# A helical minibinder on the active-site face of thioredoxin

The surface this binder covers on Breznakia thioredoxin centres on the Cys-Gly-Ser-Cys motif and the helix that follows it. Exposed tyrosine, methionine and phenylalanine side chains form a hydrophobic patch, with acidic residues along its edges. The binder, 84 residues long, lays its helices over the patch and extends a C-terminal tail beside it.

Target sequence: MKRIYLLIIALLLVACTAKKTEDVAIELQPNKGEVVGITLNEVNQMVEDEDSFVVIFSQTYCGSCMSFFSQTDEYTTEVGLRLYDVTLDKEERSETENLELMEKHFSGFQTTPTIYVVSKGEIVGTLDSSKEEPTLDAYKTLLKESGVIK

Starting binder: RRYRRERLRRYFRPYRELFRFFARRADDRDFRRYLRLLDRYEDADDYREAYRVLMEAHRFLYRRRYLWREFNRRHGRYRFFRPR

This is the structural model for those sequences.
Amino acid sequence: MKRIYLLIIALLLVACTAKKTEDVAIELQPNKGEVVGITLNEVNQMVEDEDSFVVIFSQTYCGSCMSFFSQTDEYTTEVGLRLYDVTLDKEERSETENLELMEKHFSGFQTTPTIYVVSKGEIVGTLDSSKEEPTLDAYKTLLKESGVIK
Amino acid sequence: RRYRRERLRRYFRPYRELFRFFARRADDRDFRRYLRLLDRYEDADDYREAYRVLMEAHRFLYRRRYLWREFNRRHGRYRFFRPR
Repeated sequence: MKRIYLLIIALLLVACTAKKTEDVAIELQPNKGEVVGITLNEVNQMVEDEDSFVVIFSQTYCGSCMSFFSQTDEYTTEVGLRLYDVTLDKEERSETENLELMEKHFSGFQTTPTIYVVSKGEIVGTLDSSKEEPTLDAYKTLLKESGVIK
Repeated sequence: RRYRRERLRRYFRPYRELFRFFARRADDRDFRRYLRLLDRYEDADDYREAYRVLMEAHRFLYRRRYLWREFNRRHGRYRFFRPR
């Protein structure tokens, strides 16, 4: 009986420690990556449709957003990622209304830029500029750890 | 390259409008200087330099809180999302 407990516990521990490193079903097209503008309603619909994608929330008057794109545009093109860009100040509603809509699927959003990796409608990676500098290295780490790239 | 240039234009146009607005209201050489830089670099082939010009224009406005108050007045009660 004691040996059976040890085997059962070991099997449960392996199951409980199942890796969250599953690849995200995002098609990469090397040297054809791009940043594509999309609306907040459209990105919420993509989550509800259980799509897999990468999105940046940005705004026009955002120095850190410009710094991020300056560092990463070439890499995004080369790795072949379609990066969706929701530019929040271009939405046709108040800032408060935008934040309410974001709470549906992107709760905890605080500042621009923030990048989310979504896999089958679930957030599996976040690069939050309020918590860490959104550098090229941070972007690569996000994509690798979320399973977008190897 | 087309998409990168298109995104850069989306940044440059609002900043040019802001700097043109302030250049008309203030007798301050720096607004006219930034307006000329923004006009020069909008279609520049060196996109890193274009972003550098945008970021410098942004920092100039950000360090001048009076300018941000005037911006918010023109654009309603738009709350500031905090980029650096």

Every structure and every change in binding described here is a computed prediction, with no measurement behind it. Each candidate is made from the reference, the best design so far, and compared with it. Mutations are always in the binder, and target residues are labelled as such.

## The helices around target M66

The first candidate combines Y51F, L54I and F81Y, and underperforms badly in silico. In the reference, Y51 lies against target M66, F69 and S70 and hydrogen-bonds to target D73. L54 meets target M66, while F81 rests on target L88, E95, L99 and F109. Phenylalanine cannot keep the side-chain hydrogen bond at 51, but the candidate has no reliable placement, so the cause stays open.

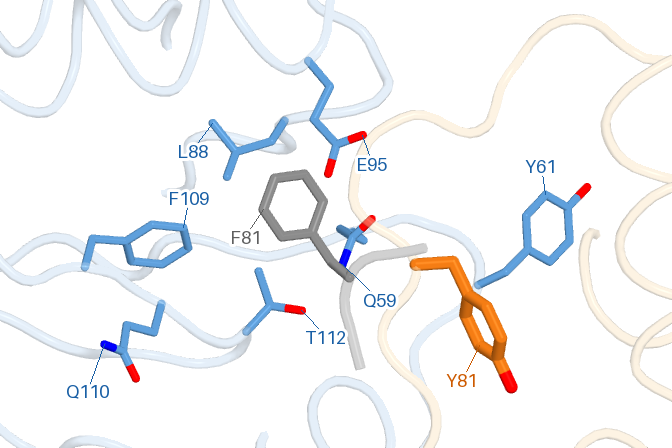
F81Y near target Q59, L88, E95 and F109, with the old side chain in gray, the new one in orange and target residues in blue. Throughout, dashed lines are the polar contacts of just the one model drawn; the text goes by what most predictions agree on, which may be fewer bonds.

R10K, L54M and M55R together also fall far below the reference in silico. R10 only grazes target T60, whereas L54 and M55 both cover target M66, and M55 reaches target S67. No dependable complex emerges. Placing a charge beside the hydrophobic patch is one plausible cost.

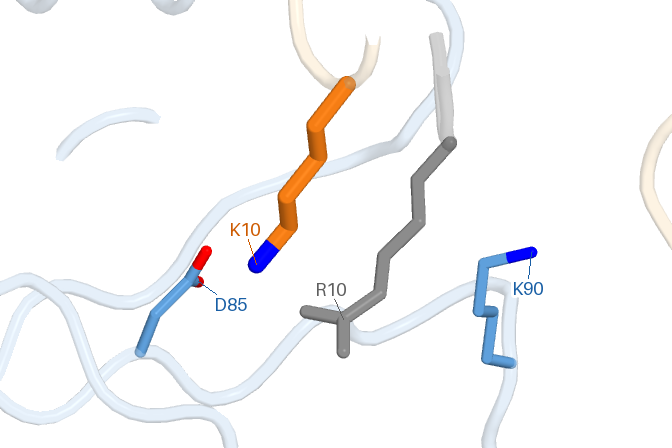
R10K with target D85 and K90.

L54F, made alone, underperforms by a wide margin in silico. The phenylalanine still meets target M66, but binder Y15 loses that residue, and binder H58 loses both target M66 and C62. The larger ring seems to crowd its neighbours off the surface.

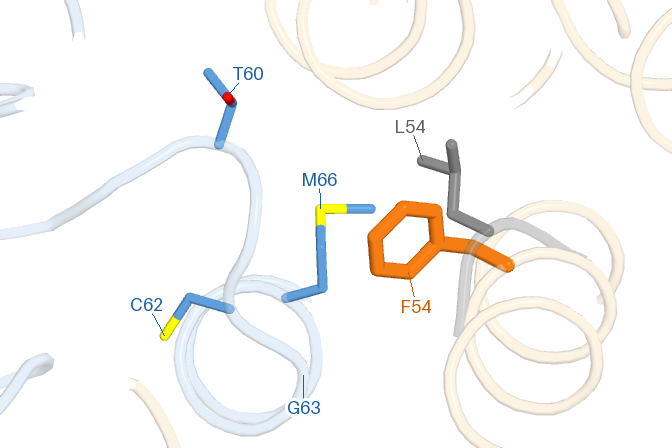
L54F with target T60, C62, G63 and M66.

Pairing L18K with H58Y brings a steep drop in silico. L18 normally leans on target Y61, and H58 fits against target C62, G63 and M66. A charge beside the aromatic ring or extra bulk at the cysteine motif could each be responsible, but the candidate's position is too uncertain to tell.

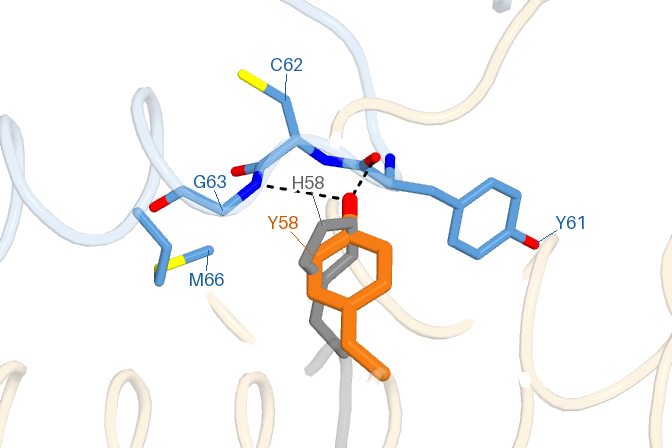
H58Y with target Y61, C62, G63 and M66.

## Helix 1, helix 3 and the rim near target D73

With Y3W and Y78K, the candidate outperforms the reference in silico. Y3 reaches target E34, and the broader tryptophan adds target V35 and D73. Y78 only brushes target D89, and the lysine finds no stable partner in this model. Binder R10 also gains a hydrogen bond to target T87. Wider coverage by W3 is a reasonable explanation, although the mutations are not tested apart. Both are carried forward.

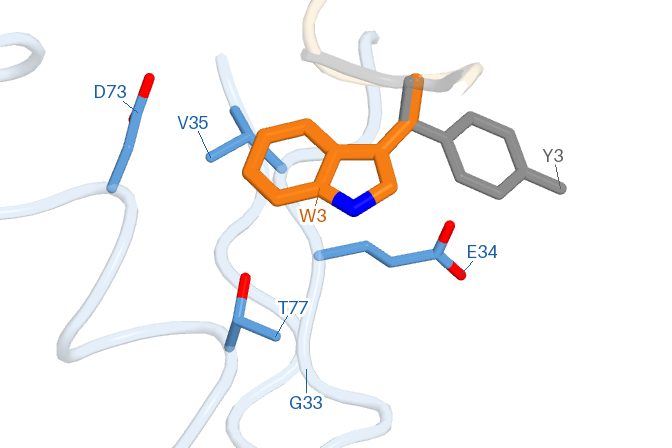
Y3W with target E34, V35, D73 and T77.

The combination of R7N, Y15S and R48T underperforms heavily in silico. In the reference, R7 lies along target V35 and F69, Y15 spans target Y61 and M66, and R48 skims target S70. All the replacements are smaller and polar, so they probably cover less of the patch, though no trustworthy pose is available to show it.

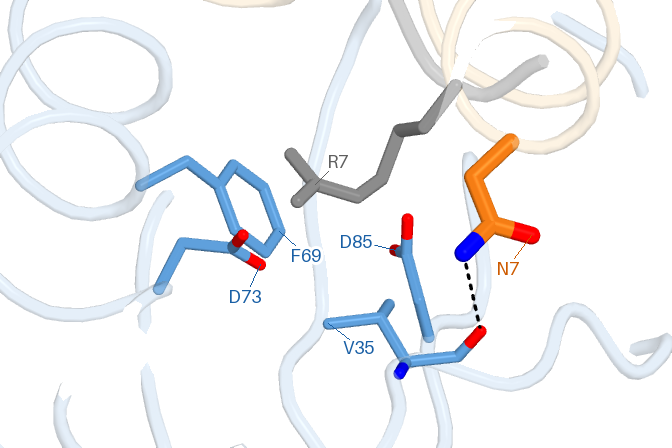
R7N with target V35, F69, D73 and D85.

M55I outperforms in silico and enters the reference. Isoleucine keeps methionine's contacts with target M66 and S67, while binder R10 loses its hydrogen bond to target T87. The contacts do not explain the gain. A less flexible hydrophobic side chain may simply cost less to hold in place.

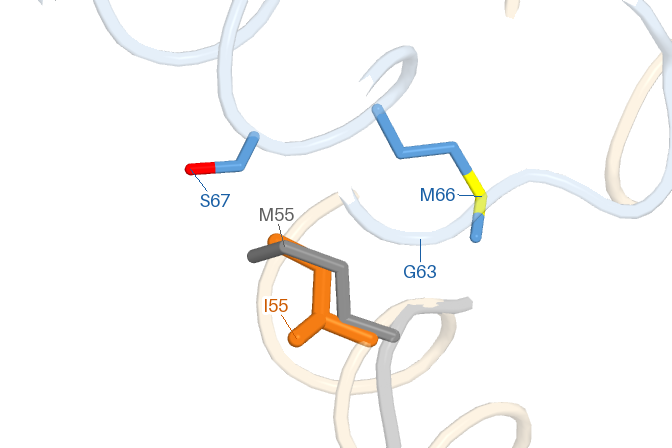
M55I with target G63, M66 and S67.

A candidate carrying R7M and L54M performs far worse in silico. M7 still meets target V35 and F69, and M54 still meets target M66, but binder I55 slips off target S67. Losing a positive charge near the acidic rim may matter, as may the changed shape at 54.

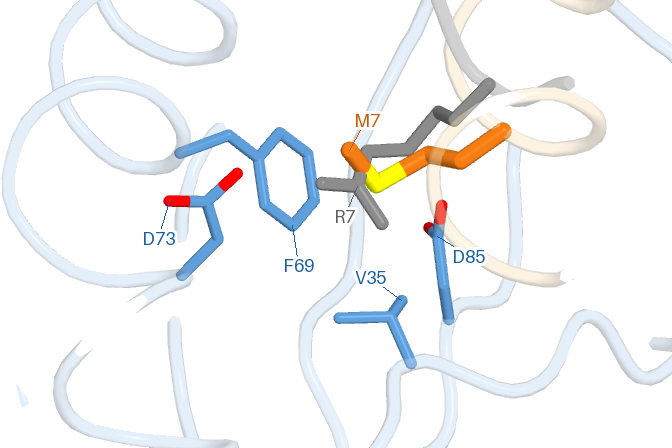
R7M with target V35, F69, D73 and D85.

L54S with F71M likewise underperforms severely in silico. Serine removes most of the hydrophobic side chain facing target M66, and methionine replaces a ring that only grazes target Y61. The model cannot place this candidate with confidence, although the repeated losses involving position 54 suggest that leucine's shape suits the site.

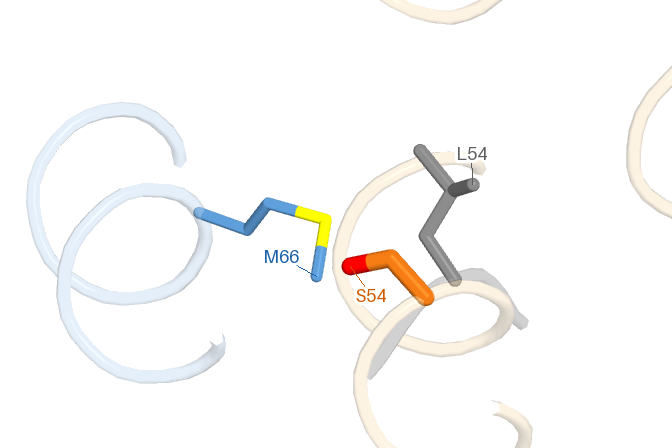
L54S beside target M66, with the variant laid onto the earlier design's pose.

## Target Y61 and the flanking contacts

R4S, P14A and R79Q jointly outperform the reference in silico, and all are kept. S4 retains only a trace of arginine's contact with target D73. A14 stays on target Y61 but gives up proline's contact with target T60. Q79 settles against target E95, which R79 only brushed. Elsewhere, binder F71 gains target Y61, and binder R10 comes close to the like-charged target K90. Replacing a mid-helix proline may steady helix 1, but no mutation can be credited alone.

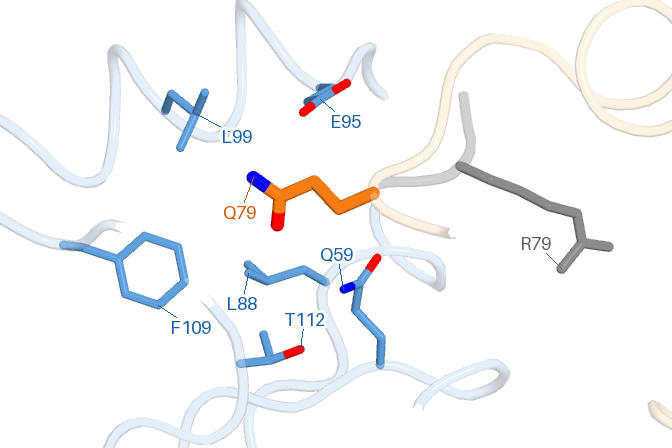
R79Q with target Q59, L88, E95 and L99, with the old binder laid onto the new pose.

In silico, Y15R plus L18V underperforms by a long way. Both original residues touch target Y61, and Y15 also reaches target M66. No credible pose results. Exchanging a ring for a charge while shortening its neighbour probably weakens this hydrophobic cluster.

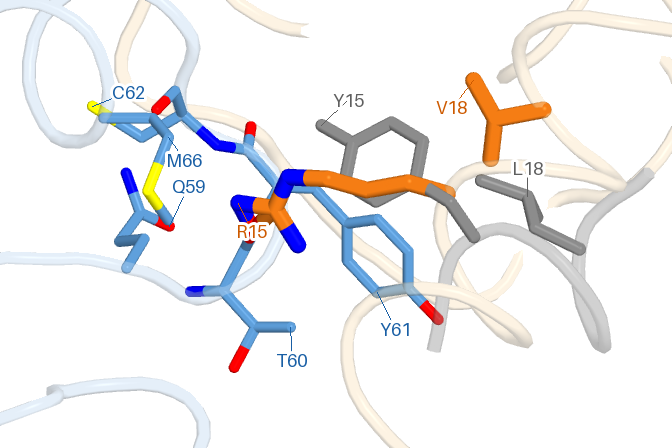
Y15R and L18V with target T60, Y61, C62 and M66.

The candidate with R48Y, I55V and R82S is far behind the reference in silico. Y48 holds no lasting contact where arginine skimmed target S70 and E74. V55 loses target S67 and hardly reaches target M66. S82 makes a backbone hydrogen bond to target Q59, but arginine's salt bridge to target E95 and hydrogen bond to the target Q110 backbone are gone. The binder shifts, moving its W3 from target E34 and V35 to target M66, F69 and S70. The shorter side chains may no longer anchor the original arrangement.

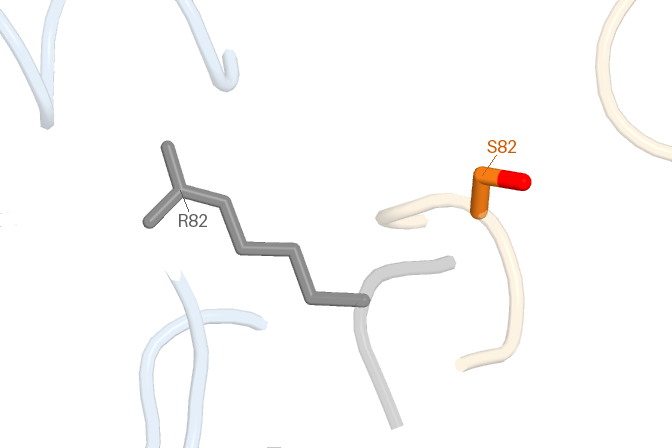
R82S, with the old binder laid onto the new pose and no target residue close enough to be drawn.

Combining R7A, A14S and Y47F underperforms markedly in silico. In the current reference, R7 rests on target F69 and forms a salt bridge with target D73, which alanine cannot do. Serine adds polarity beside target Y61, while Y47 only grazes target S70 and E74. With no reliable complex, these effects cannot be separated.

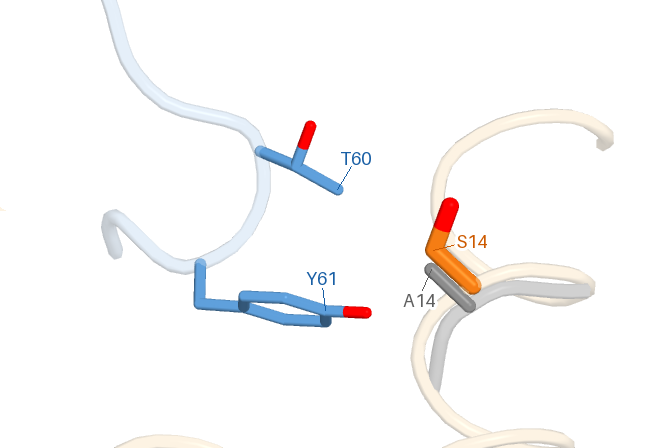
A14S with target T60 and Y61.

## Helix 1, the tail and helix 3

R7H and Q79S give a large decline in silico. Histidine keeps target F69 but loses the salt bridge to target D73, and serine only brushes target Q59 and E95. Binder W68 also leaves target Y61. A new hydrogen bond from binder R77 to the target D89 backbone apparently fails to compensate.

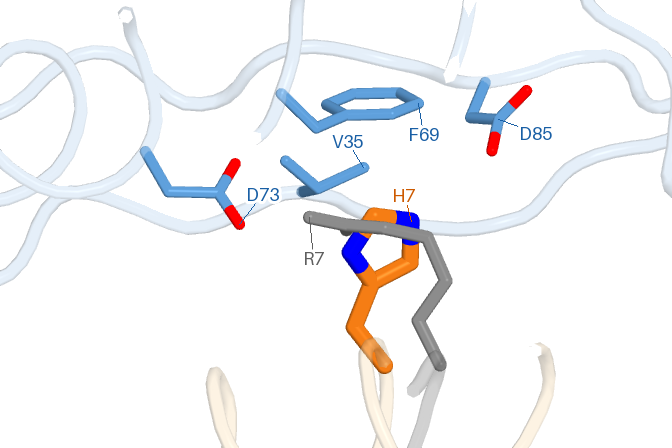
R7H with target V35, F69, D73 and D85.

R7M returns alongside P83Y, and the pair underperforms substantially in silico. M7 touches target V35 and F69 but cannot form the salt bridge. Y83 trades proline's contact with target C62 for target Q59, L99, F109, T111 and T112, including a backbone hydrogen bond to Q59. Binder Q79 also bonds to target Q59, but the binder moves and its W3 leaves target E34 and V35. New contacts at one end can accompany losses at the other.

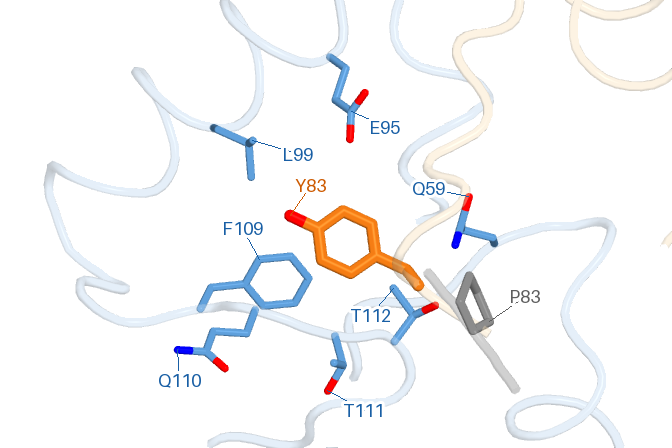
P83Y with target Q59, L99, F109, T111 and T112.

K78Q with F80H performs on a par with the reference in silico and is not adopted. K78, which now hydrogen-bonds to the target D89 backbone, gives way to a glutamine that only skims that residue. F80 lies against target Y61 and D89 and makes a backbone hydrogen bond to target Q59, whereas histidine makes only glancing contacts. These tail interactions appear to contribute little.

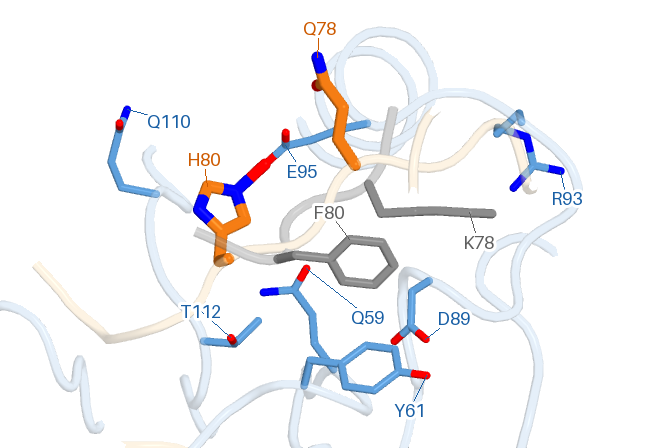
F80H and K78Q with target Q59, Y61, D89 and E95.

On its own, Y51K underperforms sharply in silico. Tyrosine covers target M66, F69 and S70, while lysine offers just a hydrogen bond to target S70. The binder shifts, its I55 leaves target M66, and its W3 moves from target E34 and V35 toward the surface that Y51 covered. The tyrosine seems to help hold helix 3 in position.

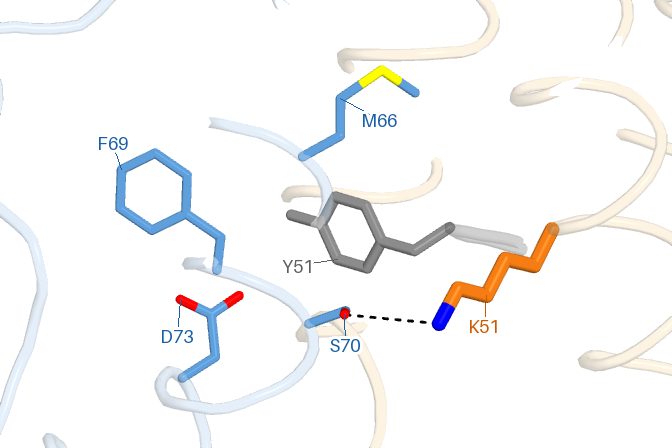
Y51K with target M66, F69, S70 and D73.

## What this thioredoxin surface wants

The best design carries Y3W, R4S, P14A, M55I, Y78K and R79Q. It far outperforms the starting binder in silico, and its interface is predicted with confidence.

Final binder: RRWSRERLRRYFRAYRELFRFFARRADDRDFRRYLRLLDRYEDADDYREAYRVLIEAHRFLYRRRYLWREFNRRHGRKQFFRPR

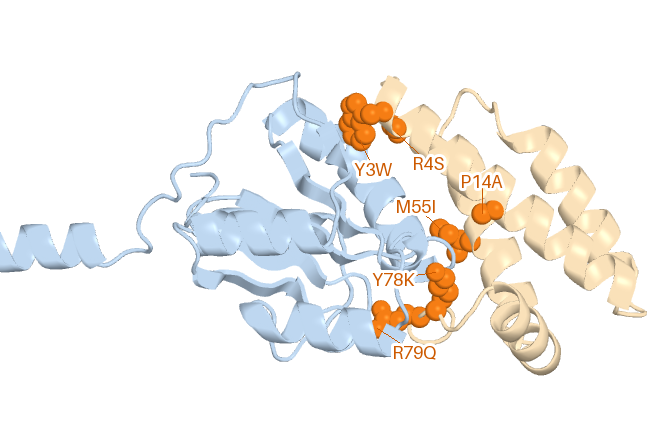
The whole final complex, with the target in pale blue, the binder in pale orange and the side chains that differ from the start as orange spheres.

The predictions favor a closely fitted, largely hydrophobic cover for target M66, supplied by binder Y11, Y15, Y51, L54, I55 and H58. Single mutations give the firmest guidance: tyrosine over lysine at 51, leucine over phenylalanine at 54, and isoleucine over methionine at 55. Target Y61 is surrounded by nonpolar and aromatic groups from binder A14, Y15, L18, W68 and F71.

At the rim, the models favor a broad aromatic residue at binder position 3, against target E34 and V35, and arginine at 7, which can both lie on target F69 and pair with target D73. In the tail, binder Q79 and R82 engage target E95, while positions 78 and 80 look more tolerant. These preferences are less certain because they come from combined mutations.

The predictions argue against charged or small polar residues over the hydrophobic patch, extra bulk at binder position 54, and new tail contacts that come at the expense of the helices' fit.